Scientist: An arginine stands on a helix beside an exposed strand edge. What are we binding, and with what?

Colleague: The target is a pyruvate/ketoisovalerate oxidoreductase catalytic domain-containing protein from Deferribacter, and the binder is an 80-residue miniprotein. All structures and outcomes here come from prediction, so real binding may differ.

Scientist: The target sequence is MKGVICGKGGQGVITLNRQIGTVLSNFGEKIISAETHGMAMRGGSVSTFLKVGDFYSANFGSEEADFIISTDKDEFFSNLQFLKSDGVAIINSNEKIEYSNANIVTVDATNLSLKLFSNPKYTNWFLFFIFFKVFRERFEFDNIVKIVINYKMLINDILEKVLKEI

The starting binder is NNNNFERIFIDDDGKHYKLTSLPVKVDDEYNVDEDDELYVGESDDGEAALFVYDEDGDLVDIQPLTQEQYEELKSSEYYQ

Co-folded model of the target and the binder:
């Protein structure tokens, strides 16, 4: 499985990539995580890549990604070239996004984090669990939740509230 | 399993740096903030750098390392 996780600096893109990779490595998967930055480290484009399985190179070509997770609507479009035909896109957006060649999931995860916690810092946890819910045939969702608990990746009170909204 | 998780940084020239799996600690000479998370990276051509991530997980600096600095930081990883 190959994917892109992208957004802007300050949106926790690299952390989200590491969190997904850490959980998948606990399933016994091989993980290659790669990151690249634009010229501006904050507020600029951040693109990361995730390879899950028997891969040995960080190289990533066009139309190879099974998924894109984007913390920012514009960065989704900037990375769209990587998405394979009928790939899945999970996008943090307050607007509905339509694109005929992809299975689009939109969520206003920033607004959910603000409404529930008065803080945007949990935004990416909604995207994290939506990703595993979308791919629940490959990754048992209950086991993902157990790993997050066992490794103390998120405070249980926060976790329960996030799971209730997805 | 940490052995099954590789982290790669790709710079603007397409050079790949393999990052350490665990963060390192440094003293005041490295000009980093207390809450920064630091990783040592080594390129395919043997160059080394300190990769500086802020508390939000964003990359905020890349500092070239001398061979001496690289050896010091790499050896300290084993005691953390």
């Amino acid at each position: 499985m190959k994917g892109v996780i992208c957004g802007k600096g300050g949106q926790g893109v690299i952390t989200l990539n590491r969190q997904i990779g850490t959980v998948l490595s606990n399933f016994g998967e091989k993980i290659i995580s790669a990151e690249t930055h634009g010229m501006a480290m904050r507020g600029g484009s951040v693109s990361t890549f995730l390879k899950v399985g028997d891969f040995y190179s960080a190289n990533f070509g066009s139309e190879e990604a099974d998924f894109i997770i984007s913390t920012d609507k514009d960065e989704f479009f900037s990375n769209l070239q990587f998405l394979k035909s009928d790939g899945v896109a999970i996008i943090n957006s307050n607007e509905k996004i339509e694109y005929s060649n992809a299975n689009i999931v939109t969520v206003d995860a920033t607004n959910l984090s603000l409404k529930l916690f008065s803080n945007p810092k949990y935004t990416n946890w909604f995207l994290f669990f939506i990703f595993f819910k979308v791919f629940r045939e490959r990754f048992e969702f209950d086991n993902i939740v157990k790993i997050v608990i066992n490794y103390k990746m998120l405070i249980n009170d926060i976790l329960e509230k996030v799971l209730k909204e997805i | 399993n940490n052995n099954n998780f590789e982290r790669i940084f790709i710079d603007d020239d397409g050079k790949h740096y393999k990052l350490t799996s665990l963060p390192v600690k440094v003293d005041d000479e490295y000009n980093v903030d207390e809450d920064d998370e630091l990783y040592v990276g080594e390129s395919d051509d043997g160059e080394a750098a300190l990769f500086v991530y802020d508390e939000d997980g964003d990359l905020v600096d890349i500092q070239p390392l001398t061979q001496e600095q690289y050896e010091e930081l790499k050896s300290s990883e084993y005691y953390q």

How do they meet?

Colleague: The binder's first strand pairs with target residues I31 to E35, while binder E37 and Y39 engage that arginine, target R18. Substitutions always refer to the binder, and each design is compared with the working design, the best so far.

Scientist: What does I8V+S21R do?

Colleague: It is predicted to be neutral. Valine keeps isoleucine's backbone hydrogen bonds and its packing on target A34 and A58. Position 21 makes no lasting contact either way.

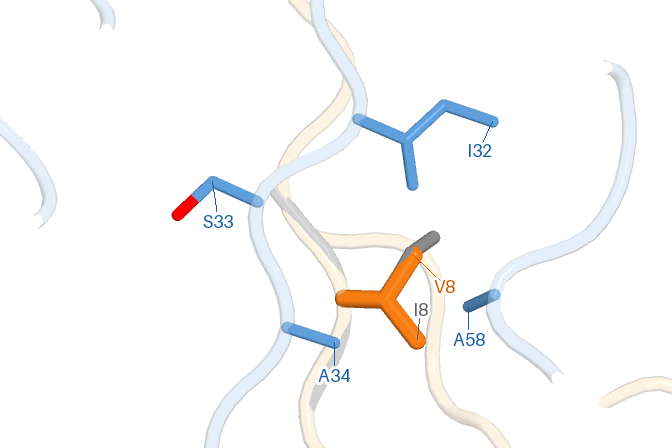
I8V beside target I32, S33, A34 and A58, with the old side chain gray, the new orange and the target blue. These views use one predicted model apiece and draw its polar contacts as dashes; the description keeps to bonds found in a majority of the models.

Scientist: And D12S+L59H?

Colleague: That is expected to reduce affinity. Loop position 59 trades packing on target H37 for contact with target A40, including a hydrogen bond, which may be a poor exchange. Position 12 had little contact to lose.

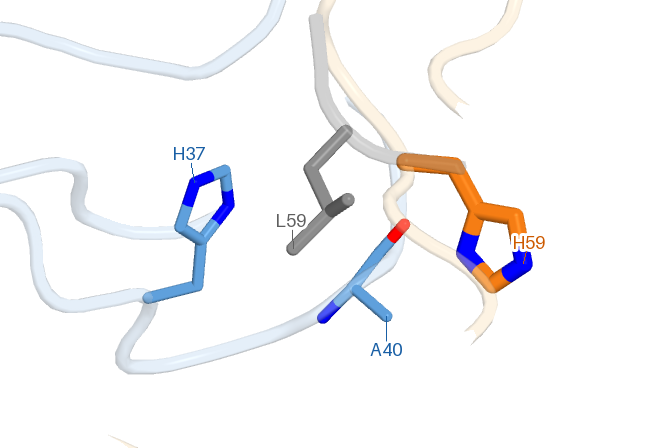
L59H with target H37 and A40.

Scientist: How about I10L+D58S?

Colleague: The pair is predicted to be tolerated. Leucine packs on target A34 and T36 but loses a hydrogen bond to T36. Serine preserves the loop's bond to the backbone of target G10.

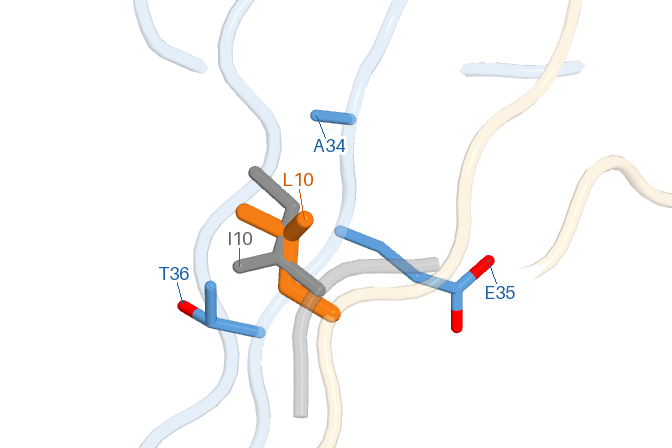
I10L with target A34, E35 and T36.

Scientist: What about F5R+Y39D?

Colleague: It is inferior by the score. Arginine adds hydrogen bonds but gives up much of the ring's packing between the target's helix and strand. Aspartate's new salt bridge to target R18 apparently cannot compensate.

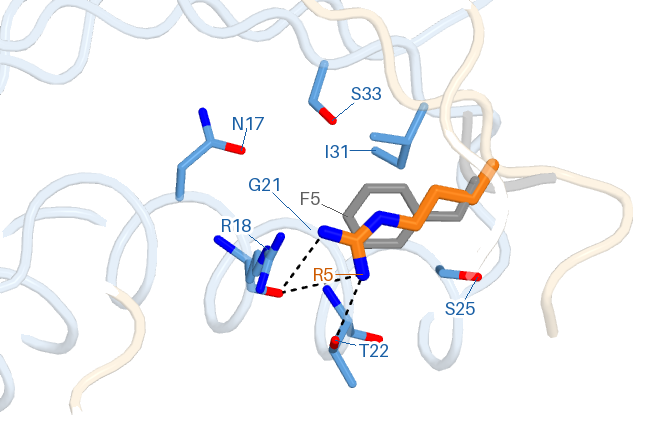
F5R among target R18, G21, T22 and I31.

Scientist: And F5W+G57E?

Colleague: This is predicted to be beneficial and becomes the working design. Tryptophan covers target R18, G21 and I31 and hydrogen-bonds to target S33. Where glycine only grazed the helix, glutamate bonds to target T15 and forms a salt bridge with R18. Either substitution could be responsible.

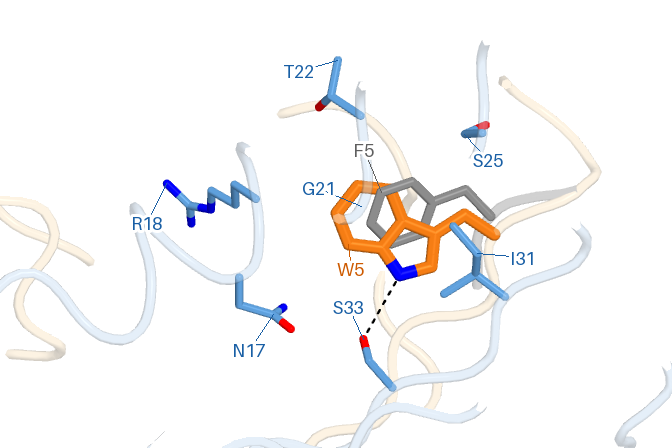
F5W among target R18, G21, I31 and S33.

Scientist: What comes of L59M+V60L?

Colleague: It is predicted to be deleterious. Binder L59 rested on target H37 and M41, whereas methionine only brushes target I14. Position 60 stays peripheral, so the lost packing is the likelier cause.

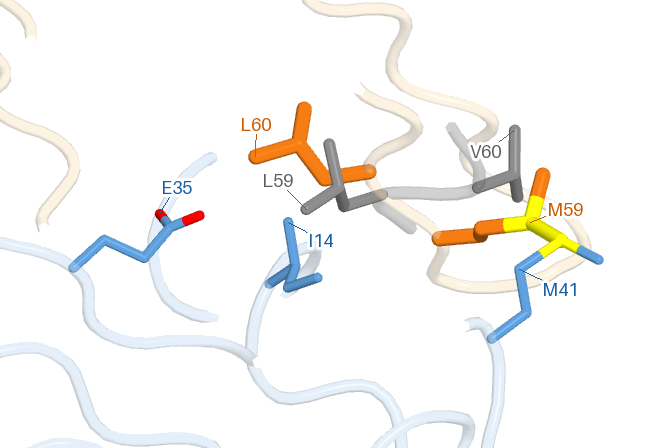
L59M+V60L near target I14, E35 and M41, with the old binder laid onto the new pose.

Scientist: And E6V+L59W?

Colleague: Affinity is expected to hold steady. Valine keeps the strand pairing and adds packing on target I32. Tryptophan leaves target H37 but, unlike methionine, stays on target M41, also reaching R42.

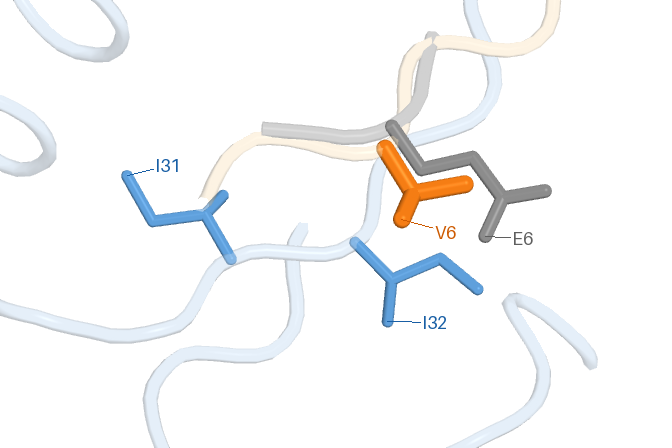
E6V with target I31 and I32.

Scientist: What of N1H+W5N?

Colleague: That is predicted to be damaging. Of tryptophan's partners, the small polar asparagine retains only target I31, probably leaving the patch underfilled. The binder's first residue also loses its hydrogen bond to target S25.

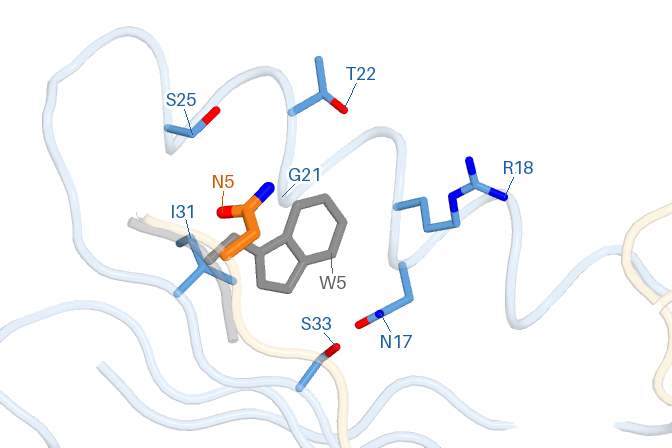
W5N among target R18, G21, I31 and S33.

Scientist: How does N4L+E6H fare?

Colleague: It is expected to reduce affinity. Binder N4, just before the strand, hydrogen-bonds to target S25 and E29. Leucine packs nearby, but its side chain cannot supply those bonds. Histidine simply keeps the backbone pairing.

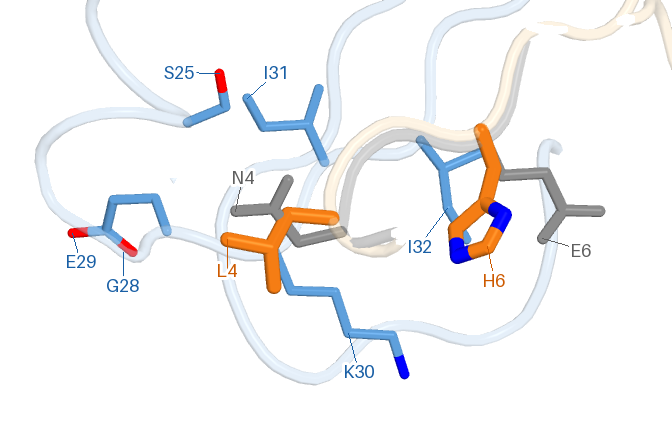
N4L+E6H along target S25, E29, K30, I31 and I32.

Scientist: And F9V+Y53E?

Colleague: This is predicted to be strongly deleterious. Valine no longer reaches target H37. Position 53, on another strand, loses its packing on target I14 and E35 and its hydrogen bond to E35. Glutamate pairs with target R18, but binder E37 loses that same salt bridge. Removing both rings plausibly hollows out the interface.

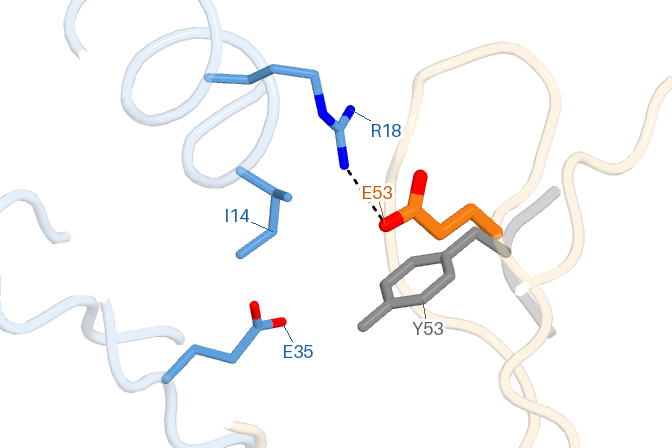
Y53E with target I14, R18 and E35.

Scientist: What happens with N1Q+Y53V?

Colleague: The design is inferior by the score. Valine touches target I14 but not E35, glutamine loses the bond to target S25, and the binder shifts. Tyrosine's reach and hydroxyl may help seat it.

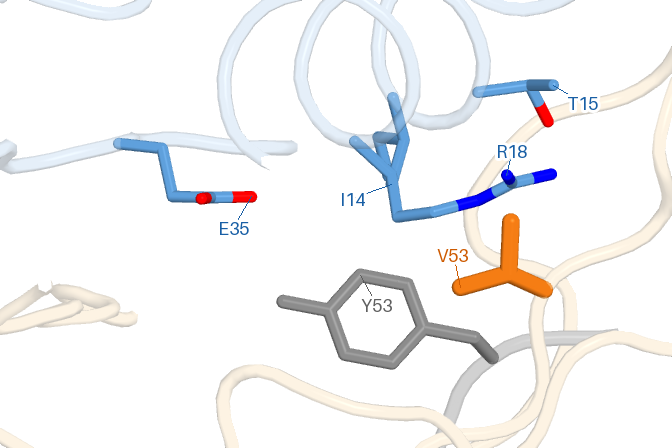
Y53V with target I14, T15, R18 and E35.

Scientist: And N4S+D58N?

Colleague: Together they are predicted to be damaging. Serine, like leucine, loses the bonds to target S25 and E29. Asparagine at 58 keeps its bond to target G10 and adds packing, so suspicion falls on position 4.

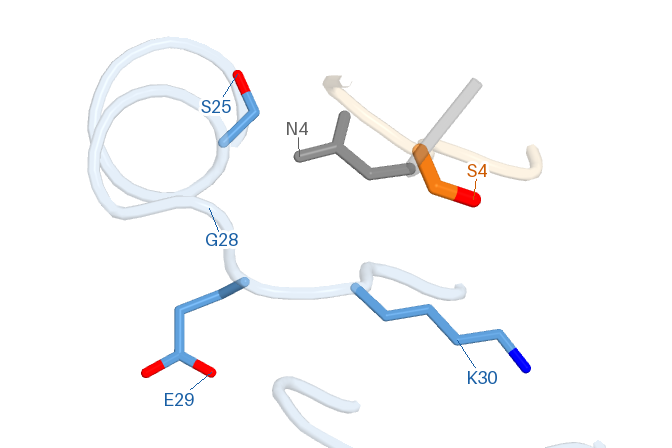
N4S with target S25, G28, E29 and K30.

Scientist: What does R7N+I8W do?

Colleague: It is predicted to be neutral. Asparagine removes a positive charge near target R18, without evident gain. Tryptophan makes the same contacts as isoleucine, suggesting that position 8 accepts hydrophobic residues of very different sizes.

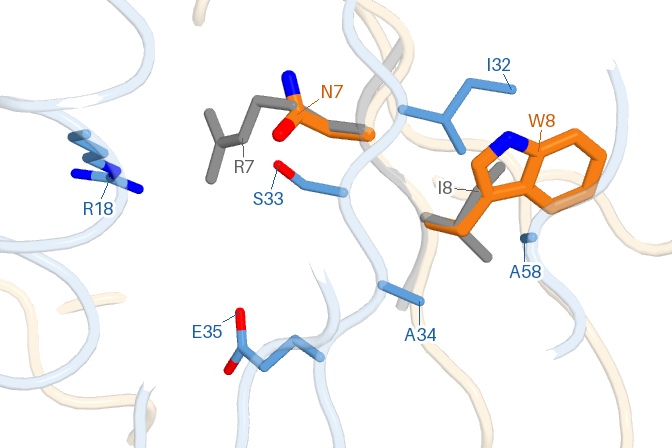
R7N+I8W with target R18, S33, A34, E35 and A58.

Scientist: How about F9Y+E57M?

Colleague: This pair is predicted to be tolerated. Tyrosine keeps a ring against target E35 and H37. Methionine exchanges glutamate's polar bonds for packing on target I14 and R18, so the salt bridge looks dispensable.

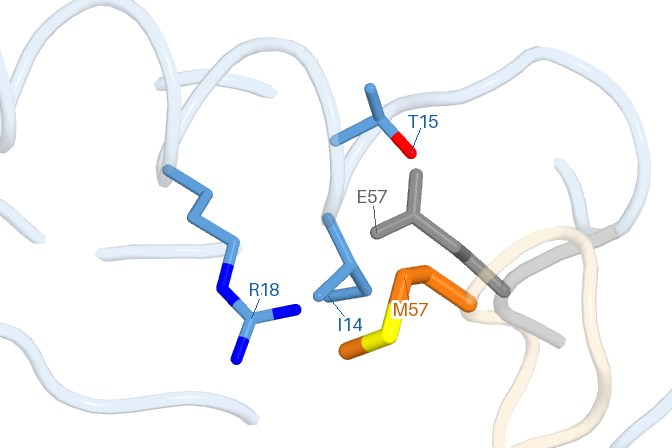
E57M with target I14, T15 and R18.

Scientist: And I10A+D61S?

Colleague: It is expected to reduce affinity. Alanine maintains strand pairing but is too short to pack on target A34 and T36, the probable cost. Position 61 only skims target M41, before and after.

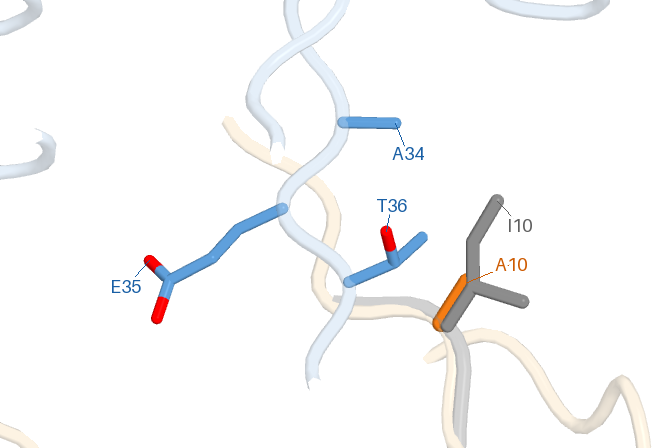
I10A with target A34, E35 and T36.

Scientist: What about W5F+E6R?

Colleague: The predicted effect is neutral. Phenylalanine covers the same patch without bonding to target S33, while arginine packs on target I32 and bonds to the backbone of target F55. Either ring seems adequate, unless arginine masks a loss.

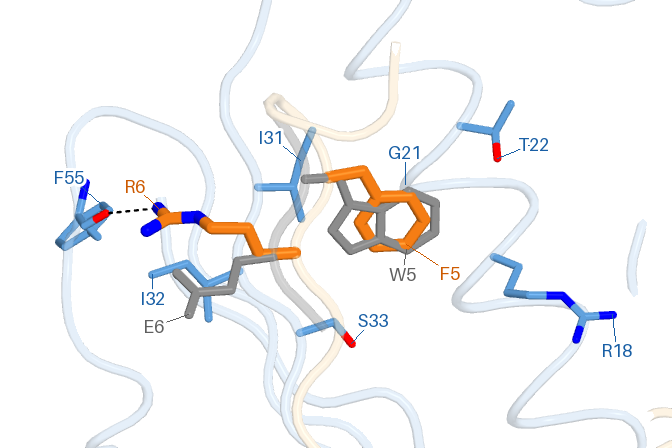
W5F+E6R with target R18, G21, I31, I32, S33 and F55.

Scientist: And E6I+E57L?

Colleague: This is expected to enhance affinity and becomes the working design. Isoleucine adds packing on target I32. Leucine gives up glutamate's polar bonds and lies against target I14, T15 and R18, whose long stem offers nonpolar surface. Better hydrophobic fit may explain the gain, though neither substitution is isolated.

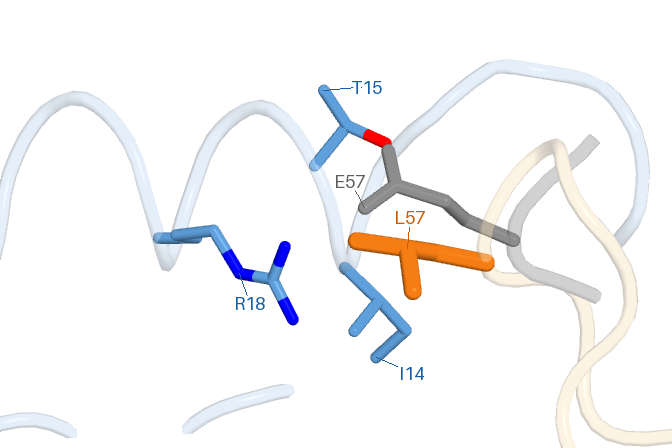
E57L with target I14, T15 and R18.

Scientist: What does I6Y+L57D do?

Colleague: It is predicted to be severely damaging. Tyrosine loses the packing on target I32. Aspartate hydrogen-bonds to target I14 and T15 but leaves R18. Glutamate served here, so charge alone is an unlikely explanation; the shorter chain may bury its charge at too high a price.

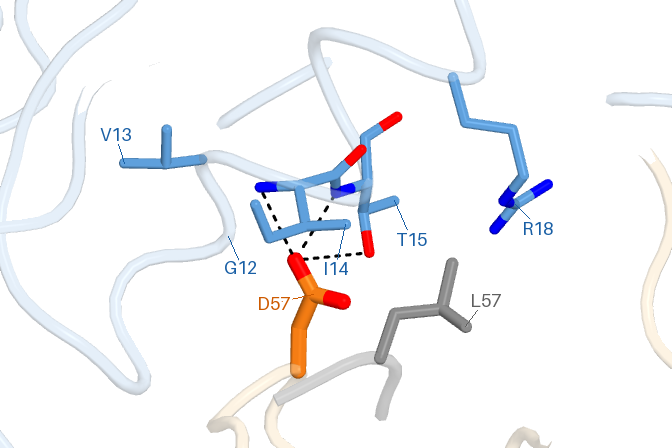
L57D with target G12, V13, I14, T15 and R18.

Scientist: Which design is best overall?

Colleague: The one carrying F5W+E6I+G57L relative to the start. It is far superior by the score, with a confidently predicted interface.

Its sequence is NNNNWIRIFIDDDGKHYKLTSLPVKVDDEYNVDEDDELYVGESDDGEAALFVYDEDLDLVDIQPLTQEQYEELKSSEYYQ

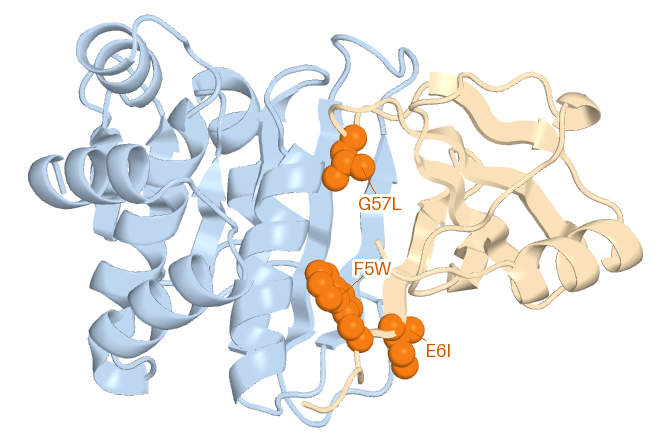
The final complex, with the target pale blue, the binder pale orange and the changed side chains as orange spheres.

Scientist: So what does this target want?

Colleague: The predictions favor a strand paired with target I31 to E35, with an aromatic ring at binder position 5, hydrophobic residues at 6 and 8, a ring at 9, and isoleucine or leucine at 10. Around it they favor asparagine at 4, tyrosine at 53 against target E35, leucine at 57 against target I14, T15 and R18, and a hydrophobic residue at 59 that reaches target M41.

They disfavor polar replacements at 5, alanine at 10, aspartate at 57, and trading rings for extra salt bridges to target R18. Since the substitutions come in pairs, each single-position preference remains an inference.